# Designing an antibody Fv against an SH3 domain-containing protein

The target is an SH3 domain-containing protein from Actinomycetota, possibly a single domain of it: MDPRGAAGGNHVLTCRIIHDHVASYPDAPVFSAGEELTVESRETVWEGWVWCVNREGRGAWVPEGFVTRRGGVCTALRDYDSSELNVRAGDVVEVHEEAAGWLWCRDREGRWGWIPAFCTERREA

The starting Fv, numbered sequentially along each chain: VH: EVQLVESGGGLVQPGGSLRLSCAASGLDISYDDMSWVRQAPGKGLEWVSVFDRDGDTYNADSVKGRFTISRDNSKNTLYLQMNSLRAEDTAVYYCARQLQKWIIDVWGQGTTVTVSS VL: DIQMTQSPSSLSASVGDRVTITCRASQSDNTLVNWYQQKPGKAPKLLIYASSYKASGVPSRFSGSGSGTDFTLTISSLQPEDFAIYYCQEVDNDSPELTFGPGTKVDIK

Predicted complex (target, then binder):
Amino acid sequence: MDPRGAAGGNHVLTCRIIHDHVASYPDAPVFSAGEELTVESRETVWEGWVWCVNREGRGAWVPEGFVTRRGGVCTALRDYDSSELNVRAGDVVEVHEEAAGWLWCRDREGRWGWIPAFCTERREA
Amino acid sequence: EVQLVESGGGLVQPGGSLRLSCAASGLDISYDDMSWVRQAPGKGLEWVSVFDRDGDTYNADSVKGRFTISRDNSKNTLYLQMNSLRAEDTAVYYCARQLQKWIIDVWGQGTTVTVSS
Amino acid sequence: DIQMTQSPSSLSASVGDRVTITCRASQSDNTLVNWYQQKPGKAPKLLIYASSYKASGVPSRFSGSGSGTDFTLTISSLQPEDFAIYYCQEVDNDSPELTFGPGTKVDIK
Repeated sequence: MDPRGAAGGNHVLTCRIIHDHVASYPDAPVFSAGEELTVESRETVWEGWVWCVNREGRGAWVPEGFVTRRGGVCTALRDYDSSELNVRAGDVVEVHEEAAGWLWCRDREGRWGWIPAFCTERREA
Repeated sequence: EVQLVESGGGLVQPGGSLRLSCAASGLDISYDDMSWVRQAPGKGLEWVSVFDRDGDTYNADSVKGRFTISRDNSKNTLYLQMNSLRAEDTAVYYCARQLQKWIIDVWGQGTTVTVSS
Repeated sequence: DIQMTQSPSSLSASVGDRVTITCRASQSDNTLVNWYQQKPGKAPKLLIYASSYKASGVPSRFSGSGSGTDFTLTISSLQPEDFAIYYCQEVDNDSPELTFGPGTKVDIK
């Protein structure tokens, strides 16, 4: 079951957190499908992500596969929430999507956000 | 564009003191765990101290009580106050940014401390 | 009384060779390691994080693998610029200390 394709199943994949994660970018814009964004150069260790800025000047890391790019201009291919989820070792989260080494997760309190896949002990559902 | 630049190294006698500085550019150190890692001549890497993003500090046993890490957010600068220096403190001292408290993704170029009579 | 080890301590290889460096972590279960490259006279540089993730900008010939206590850095086709010392560093969620392996020196023949 691939993360994005598996989202339609009755059973949600869960994972135990094995390493704490604290959000690196607490300012977390949401981009809408079709929204025009500006790609800016910004250093990161996270391969497969681009820094995109909306017309209000708010920026976020976005998976390369979630945008189309033409020069310094890009368009969001889908709705995208850049929120990161704060988790501690021992927590259990639902895994709903994977992109470029990060997981889109939901905690027990219903909060959503990205966490690095390496923070999880993957469990097959 | 992201840089860490160390300074303050030099030659000092045993029992002396030095203060190292690490000026950061292209990142805001108040949001990161920041550390000092040293390397004695011809030797491996040794962790020295960390100032975590919550403001807590930790030192290696080998320097505990002698070294104090500190941070000045208004100058975006990390410091290492080194007191009661010993010959075994001779090393290149690297400033480092820690991503997710485990990954050193940015290193400075180092400053050399030599403790010798 | 567990310490990190690296093997071999040094090696020489020809350009184009496949090179494998191993690291044994001091902890068991859920251990991850990072790998750093240090060229002569330079600061270390991150190559691999969390055992198998290549850092952005690192050439594709570098890869990492492993689990439990045994971890491997592989250079699939050694290049002249890969002359360096390679350090592993274990990840410990419960300790602020960073623990480095002793290093593996790679010489090009």

All structures and effects here are computed, and none was measured by experiment.

## Variant 1

The predicted affinity conferred by VH Q100→L with VL A55→L trails that of the starting design. VH Q100, in CDR-H3, hydrogen-bonds to target H21 and S24, which leucine's side chain cannot do. VL A55, in CDR-L2, only grazes target V45. The variant has no reliable pose, so lost hydrogen bonds are only a plausible cause.

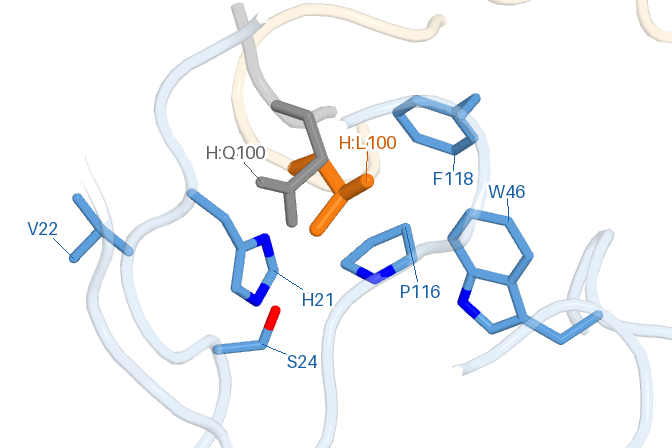
VH Q100→L, with the old side chain gray, the new one orange, and target residues including H21 and S24 blue. Here and below, any dashes link polar atoms that lie close in one sampled model; the discussion ignores those that don't recur across predictions.

## Variant 2

It would seem that VH Q100→G with VL N30→Y leaves predicted affinity much lower. Glycine removes the hydrogen-bonding side chain, while tyrosine adds bulk where VL N30, in CDR-L1, touches target I18 and makes a backbone hydrogen bond to H19. With the pose uncertain, either could be responsible.

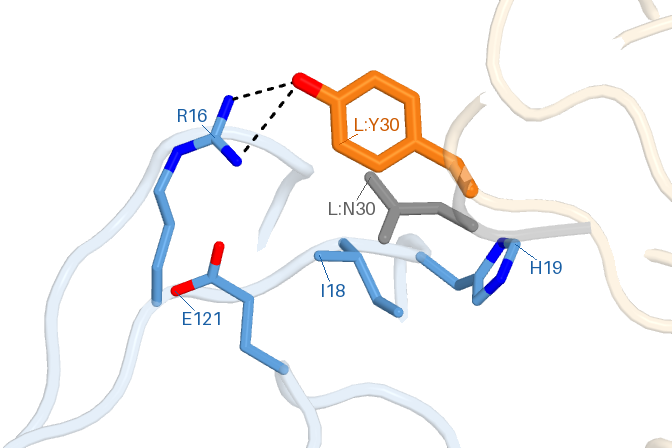
VL N30→Y near target I18 and H19.

## Variant 3

Swapping VH L99→I and VL Y53→D loosens the modelled hold on the target. VH L99 (CDR-H3) lies against target V45 and W46, and VL Y53 (CDR-L2) against F118. No dependable pose emerges, but a charged aspartate is probably a poor partner for that phenyl ring.

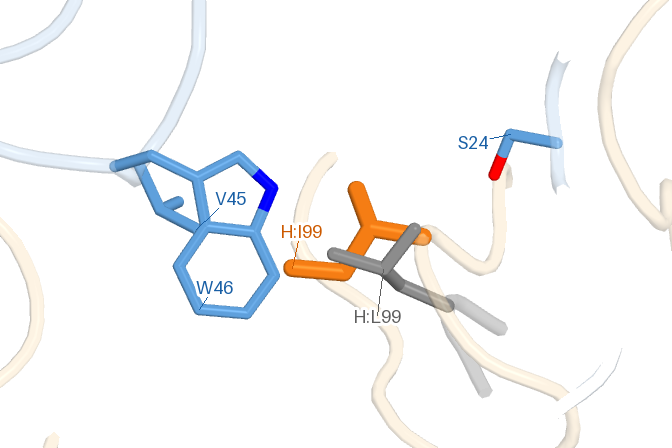
VH L99→I near target V45 and W46.

## Variant 4

The variant with VH D33→S and VL L32→F probably binds better, by prediction, and becomes the current lead. Neither residue at VH 33, in CDR-H1, makes lasting target contact. VL F32 keeps leucine's partners, target H19 and F118, and its ring may suit their aromatic side chains better. VH Q100 also gains packing against target H21 and a hydrogen bond to the V22 backbone. Neither swap can claim sole credit.

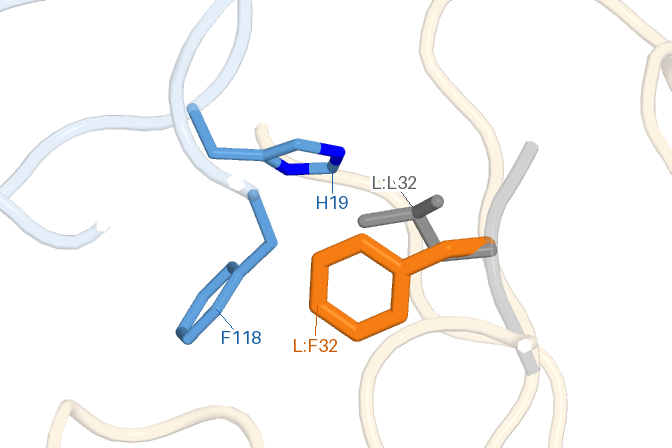
VL L32→F beside target H19 and F118.

## Variant 5

Here is the call for VH L99→V with VH K101→N: predicted binding is down. The shorter valine hardly reaches target V45 and W46, and asparagine gives up lysine's faint contact with D20. VH Q100, between them, loses its H21 packing and its bonds to V22 and S24. New contacts elsewhere apparently do not compensate.

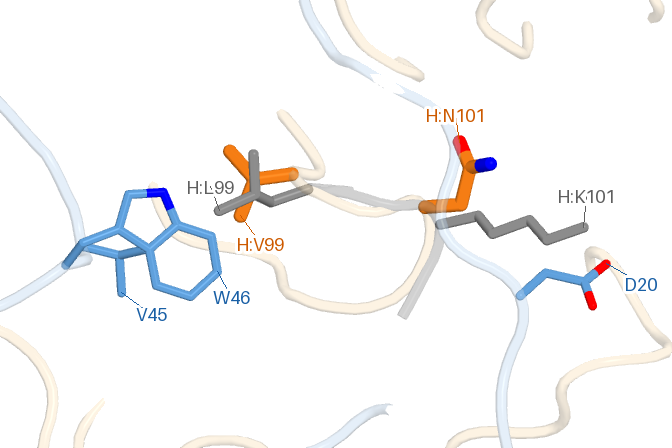
VH L99→V and VH K101→N with target D20, V45 and W46.

## Variant 6

The computed affinity conferred by VL S56→T with VL N93→Q falls below the current lead's. Threonine, in CDR-L2, keeps the backbone-to-backbone bond with target V45 and adds bonds to the T44, V45 and E47 backbone, though it stops packing against E47. Glutamine, in CDR-L3, keeps target H19 and D20 and reaches A89. These contacts do not explain the decline.

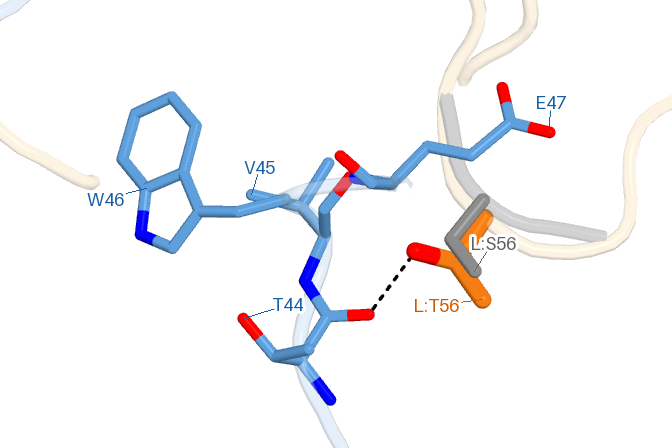
VL S56→T alongside target T44 through E47.

## Variant 7

It appears that VH L99→I with VL F32→V lowers modelled affinity. Isoleucine still rests against target V45 and W46, but valine loses F118 and only brushes H19, suggesting that VL 32 needs a longer reach. VH Q100 also loses its bonds to target V22 and S24.

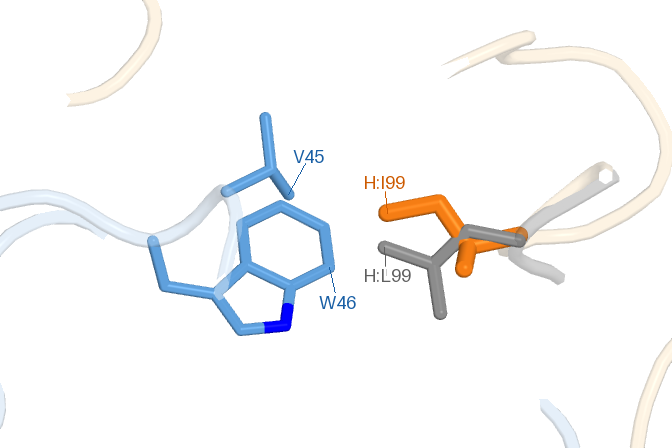
VH L99→I against target V45 and W46.

## Variant 8

The change is VH Y31→T with VL Y53→F, and the predicted hold is looser. Threonine, in CDR-H1, gives up a slight contact with target S24. Phenylalanine still meets target F118, while VH Q100 stops packing against H21. These small differences leave the cause unclear, but keeping a ring at VL 53 does not guarantee the same result.

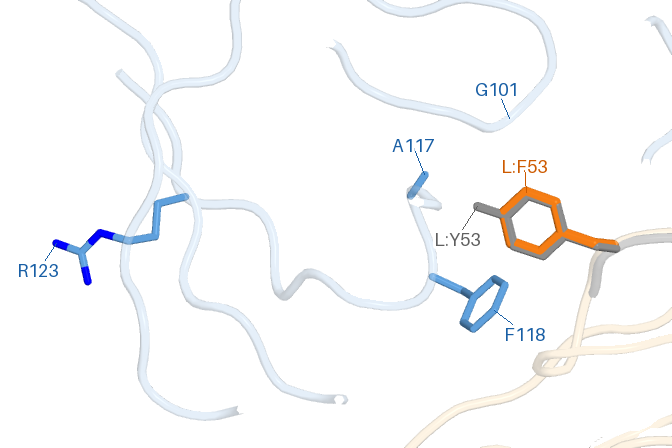
VL Y53→F near target A117 and F118.

## Variant 9

The variant with VH R53→I and VL Y53→S is expected to bind far worse. In the lead, VH R53 (CDR-H2) touches target V22 and hydrogen-bonds to the A23 backbone. Isoleucine cannot donate that bond, and serine leaves no ring to cover target F118. Both explanations are tentative, since the pose is unreliable.

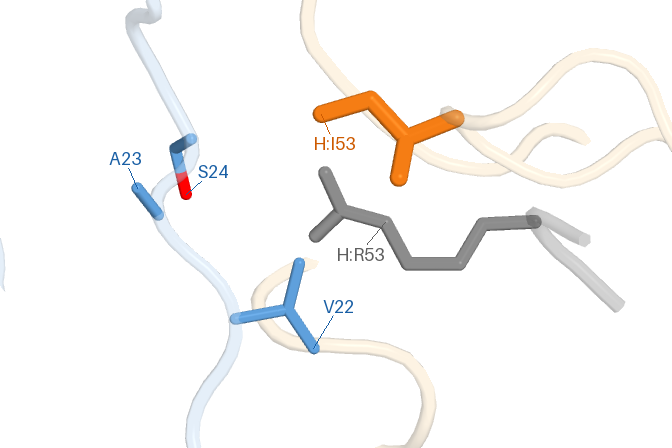
VH R53→I near target V22, A23 and S24.

## Variant 10

The call for VH K101→N with VL A55→Y is that predicted binding drops sharply. The original residues only graze target D20 and V45, respectively. Tyrosine might crowd a site that fits alanine, or the lysine's charge might matter, but there is no trustworthy pose to decide.

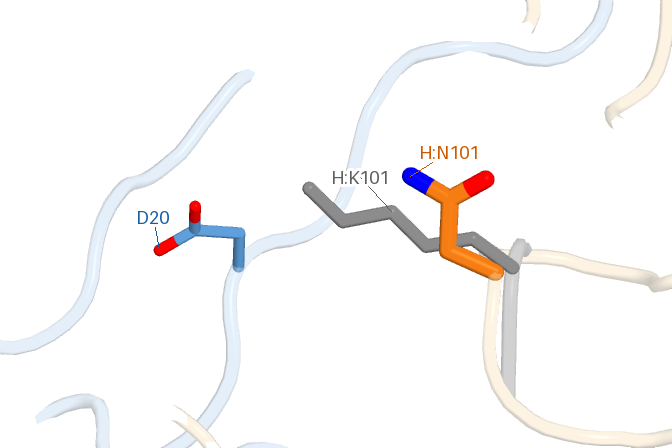
VH K101→N near target D20, with the variant laid onto the earlier design's pose.

## Variant 11

The predicted affinity conferred by VH Y31→R with VH W102→I exceeds that of the current lead, so this variant takes over. Arginine turns a marginal contact with target S24 into a hydrogen bond to its backbone. In CDR-H3, tryptophan lay against the acidic target D20, whereas isoleucine meets F118, plausibly a better hydrophobic match. VL F32 gains target I18 and VH D105 gains V45, while VL N93 loses a bond to D20. The benefit belongs to the pair.

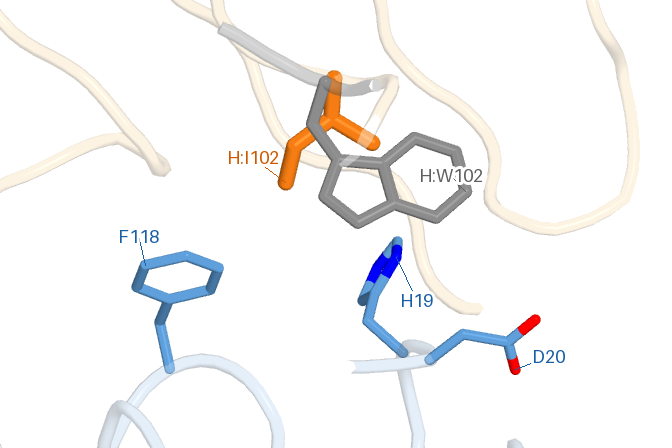
VH W102→I with target H19, D20 and F118.

## Variant 12

It would seem that VH Q100→L with VL A55→L, now made on the new lead, leaves computed affinity far lower. VH L100 abandons the hydrogen bonds to target H21, V22 and S24 for the hydrophobic W46 and F118. VL L55 makes no lasting contact, and its neighbors let go: VL K54 loses its salt bridge to target E47, and VL S56 its backbone bond to V45. Extra hydrophobic contact apparently cannot replace these polar links.

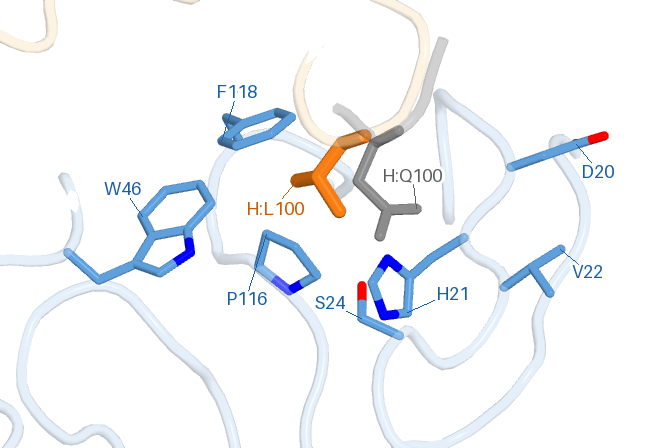
VH Q100→L with target H21, V22, S24, W46 and F118.

## Variant 13

Swapping VH R53→A and VL F32→E weakens the modelled hold. Alanine loses contact with target V22. Glutamate just brushes target H19, where phenylalanine covered I18, H19 and F118. A charge probably fits this largely hydrophobic patch poorly.

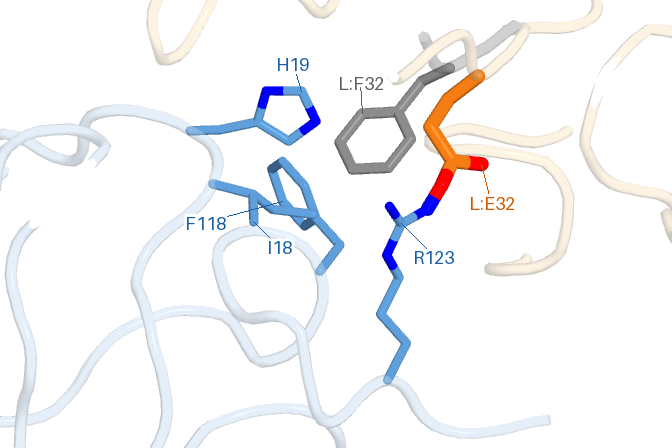
VL F32→E near target I18, H19 and F118.

## Variant 14

The variant with VH L99→V and VL E97→K is predicted to bind about equally, and the lead stays. Valine keeps target W46 but loses V45, and VH Q100 loses its H21 packing and V22 bond. VL 97, in CDR-L3, has no lasting target contact with either charge. Some contacts seem dispensable here, unless the two swaps offset each other.

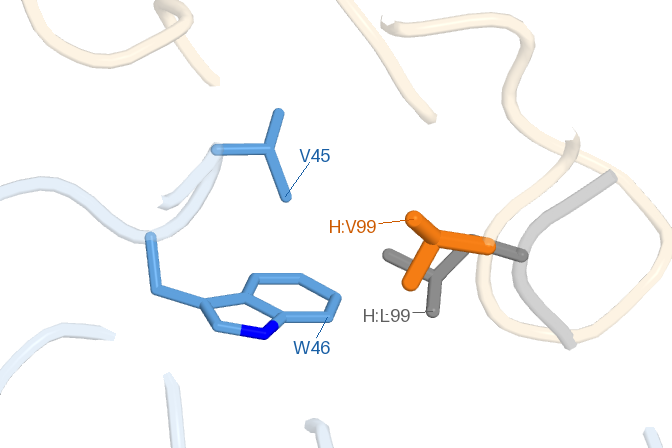
VH L99→V beside target V45 and W46.

## Variant 15

Here is the call for VH I103→F with VL A55→F: computed binding is far down. VH I103, in CDR-H3, spans target W46 and F118, but phenylalanine keeps only W46. VL F55 now presses against target V45, while framework VL Y49 loses its V45 contact and VL S56 its backbone bond there. Bulk at VL 55 may displace useful neighbors.

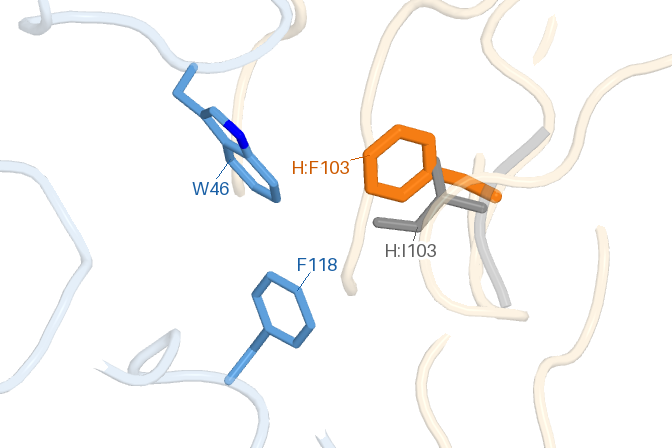
VH I103→F with target W46 and F118.

## Variant 16

The predicted affinity conferred by VH I103→V with VL Y53→M falls far short of the current lead's. Valine loses both target W46 and F118, and methionine leaves F118 and merely skims target G101. VH Q100 also loses its bond to target H21. Uncovering the aromatic patch from both chains is a likely cause.

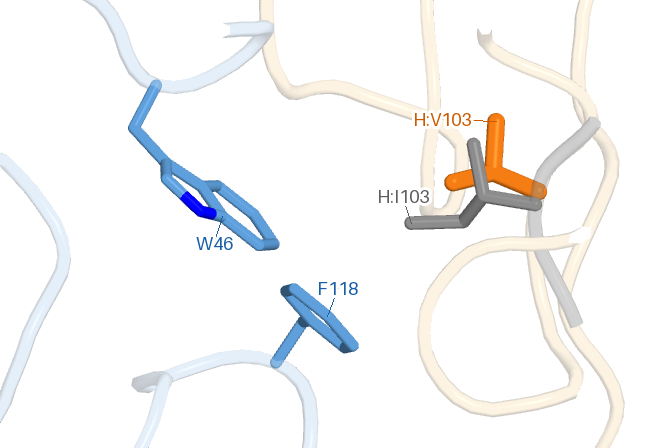
VH I103→V near target W46 and F118.

## What the target wants

The best design is variant 11, carrying VH Y31→R, VH D33→S, VH W102→I and VL L32→F: VH: EVQLVESGGGLVQPGGSLRLSCAASGLDISRDSMSWVRQAPGKGLEWVSVFDRDGDTYNADSVKGRFTISRDNSKNTLYLQMNSLRAEDTAVYYCARQLQKIIIDVWGQGTTVTVSS VL: DIQMTQSPSSLSASVGDRVTITCRASQSDNTFVNWYQQKPGKAPKLLIYASSYKASGVPSRFSGSGSGTDFTLTISSLQPEDFAIYYCQEVDNDSPELTFGPGTKVDIK

It is predicted to bind far better than the starting design, with a moderately confident interface.

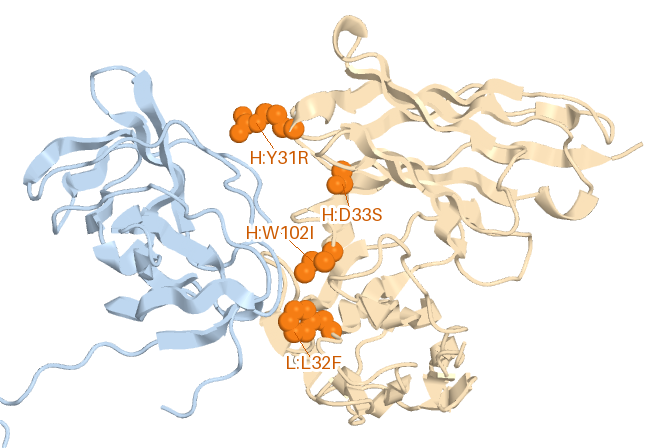
The final complex, with the target pale blue, the binder pale orange and side chains that differ from the start as orange spheres.

Because swaps came in pairs, preferences at single positions are inferences. The predictions favor hydrophobic cover over target V45, W46 and F118, supplied by aliphatic VH L99, I102 and I103, aromatic VL Y49 and Y53, and small VL A50. A ring at VL 32 extends that cover to target I18 and H19.

Around this patch, they favor polar partners. VH Q100 bonds to target H21, V22 and S24, and VH R31 to the S24 backbone, while VH R53 lies against V22. VL N30 and N93 bond to target H19 and D20, VL K54 pairs with E47, and VL S56 holds the V45 backbone.

The predictions argue against replacing VH Q100 with leucine or glycine, enlarging VL A55, resizing VH I103, replacing VL Y53, or putting a small or acidic residue at VL 32. They favor close-fitting cover of the target's aromatic patch that keeps the surrounding polar links intact.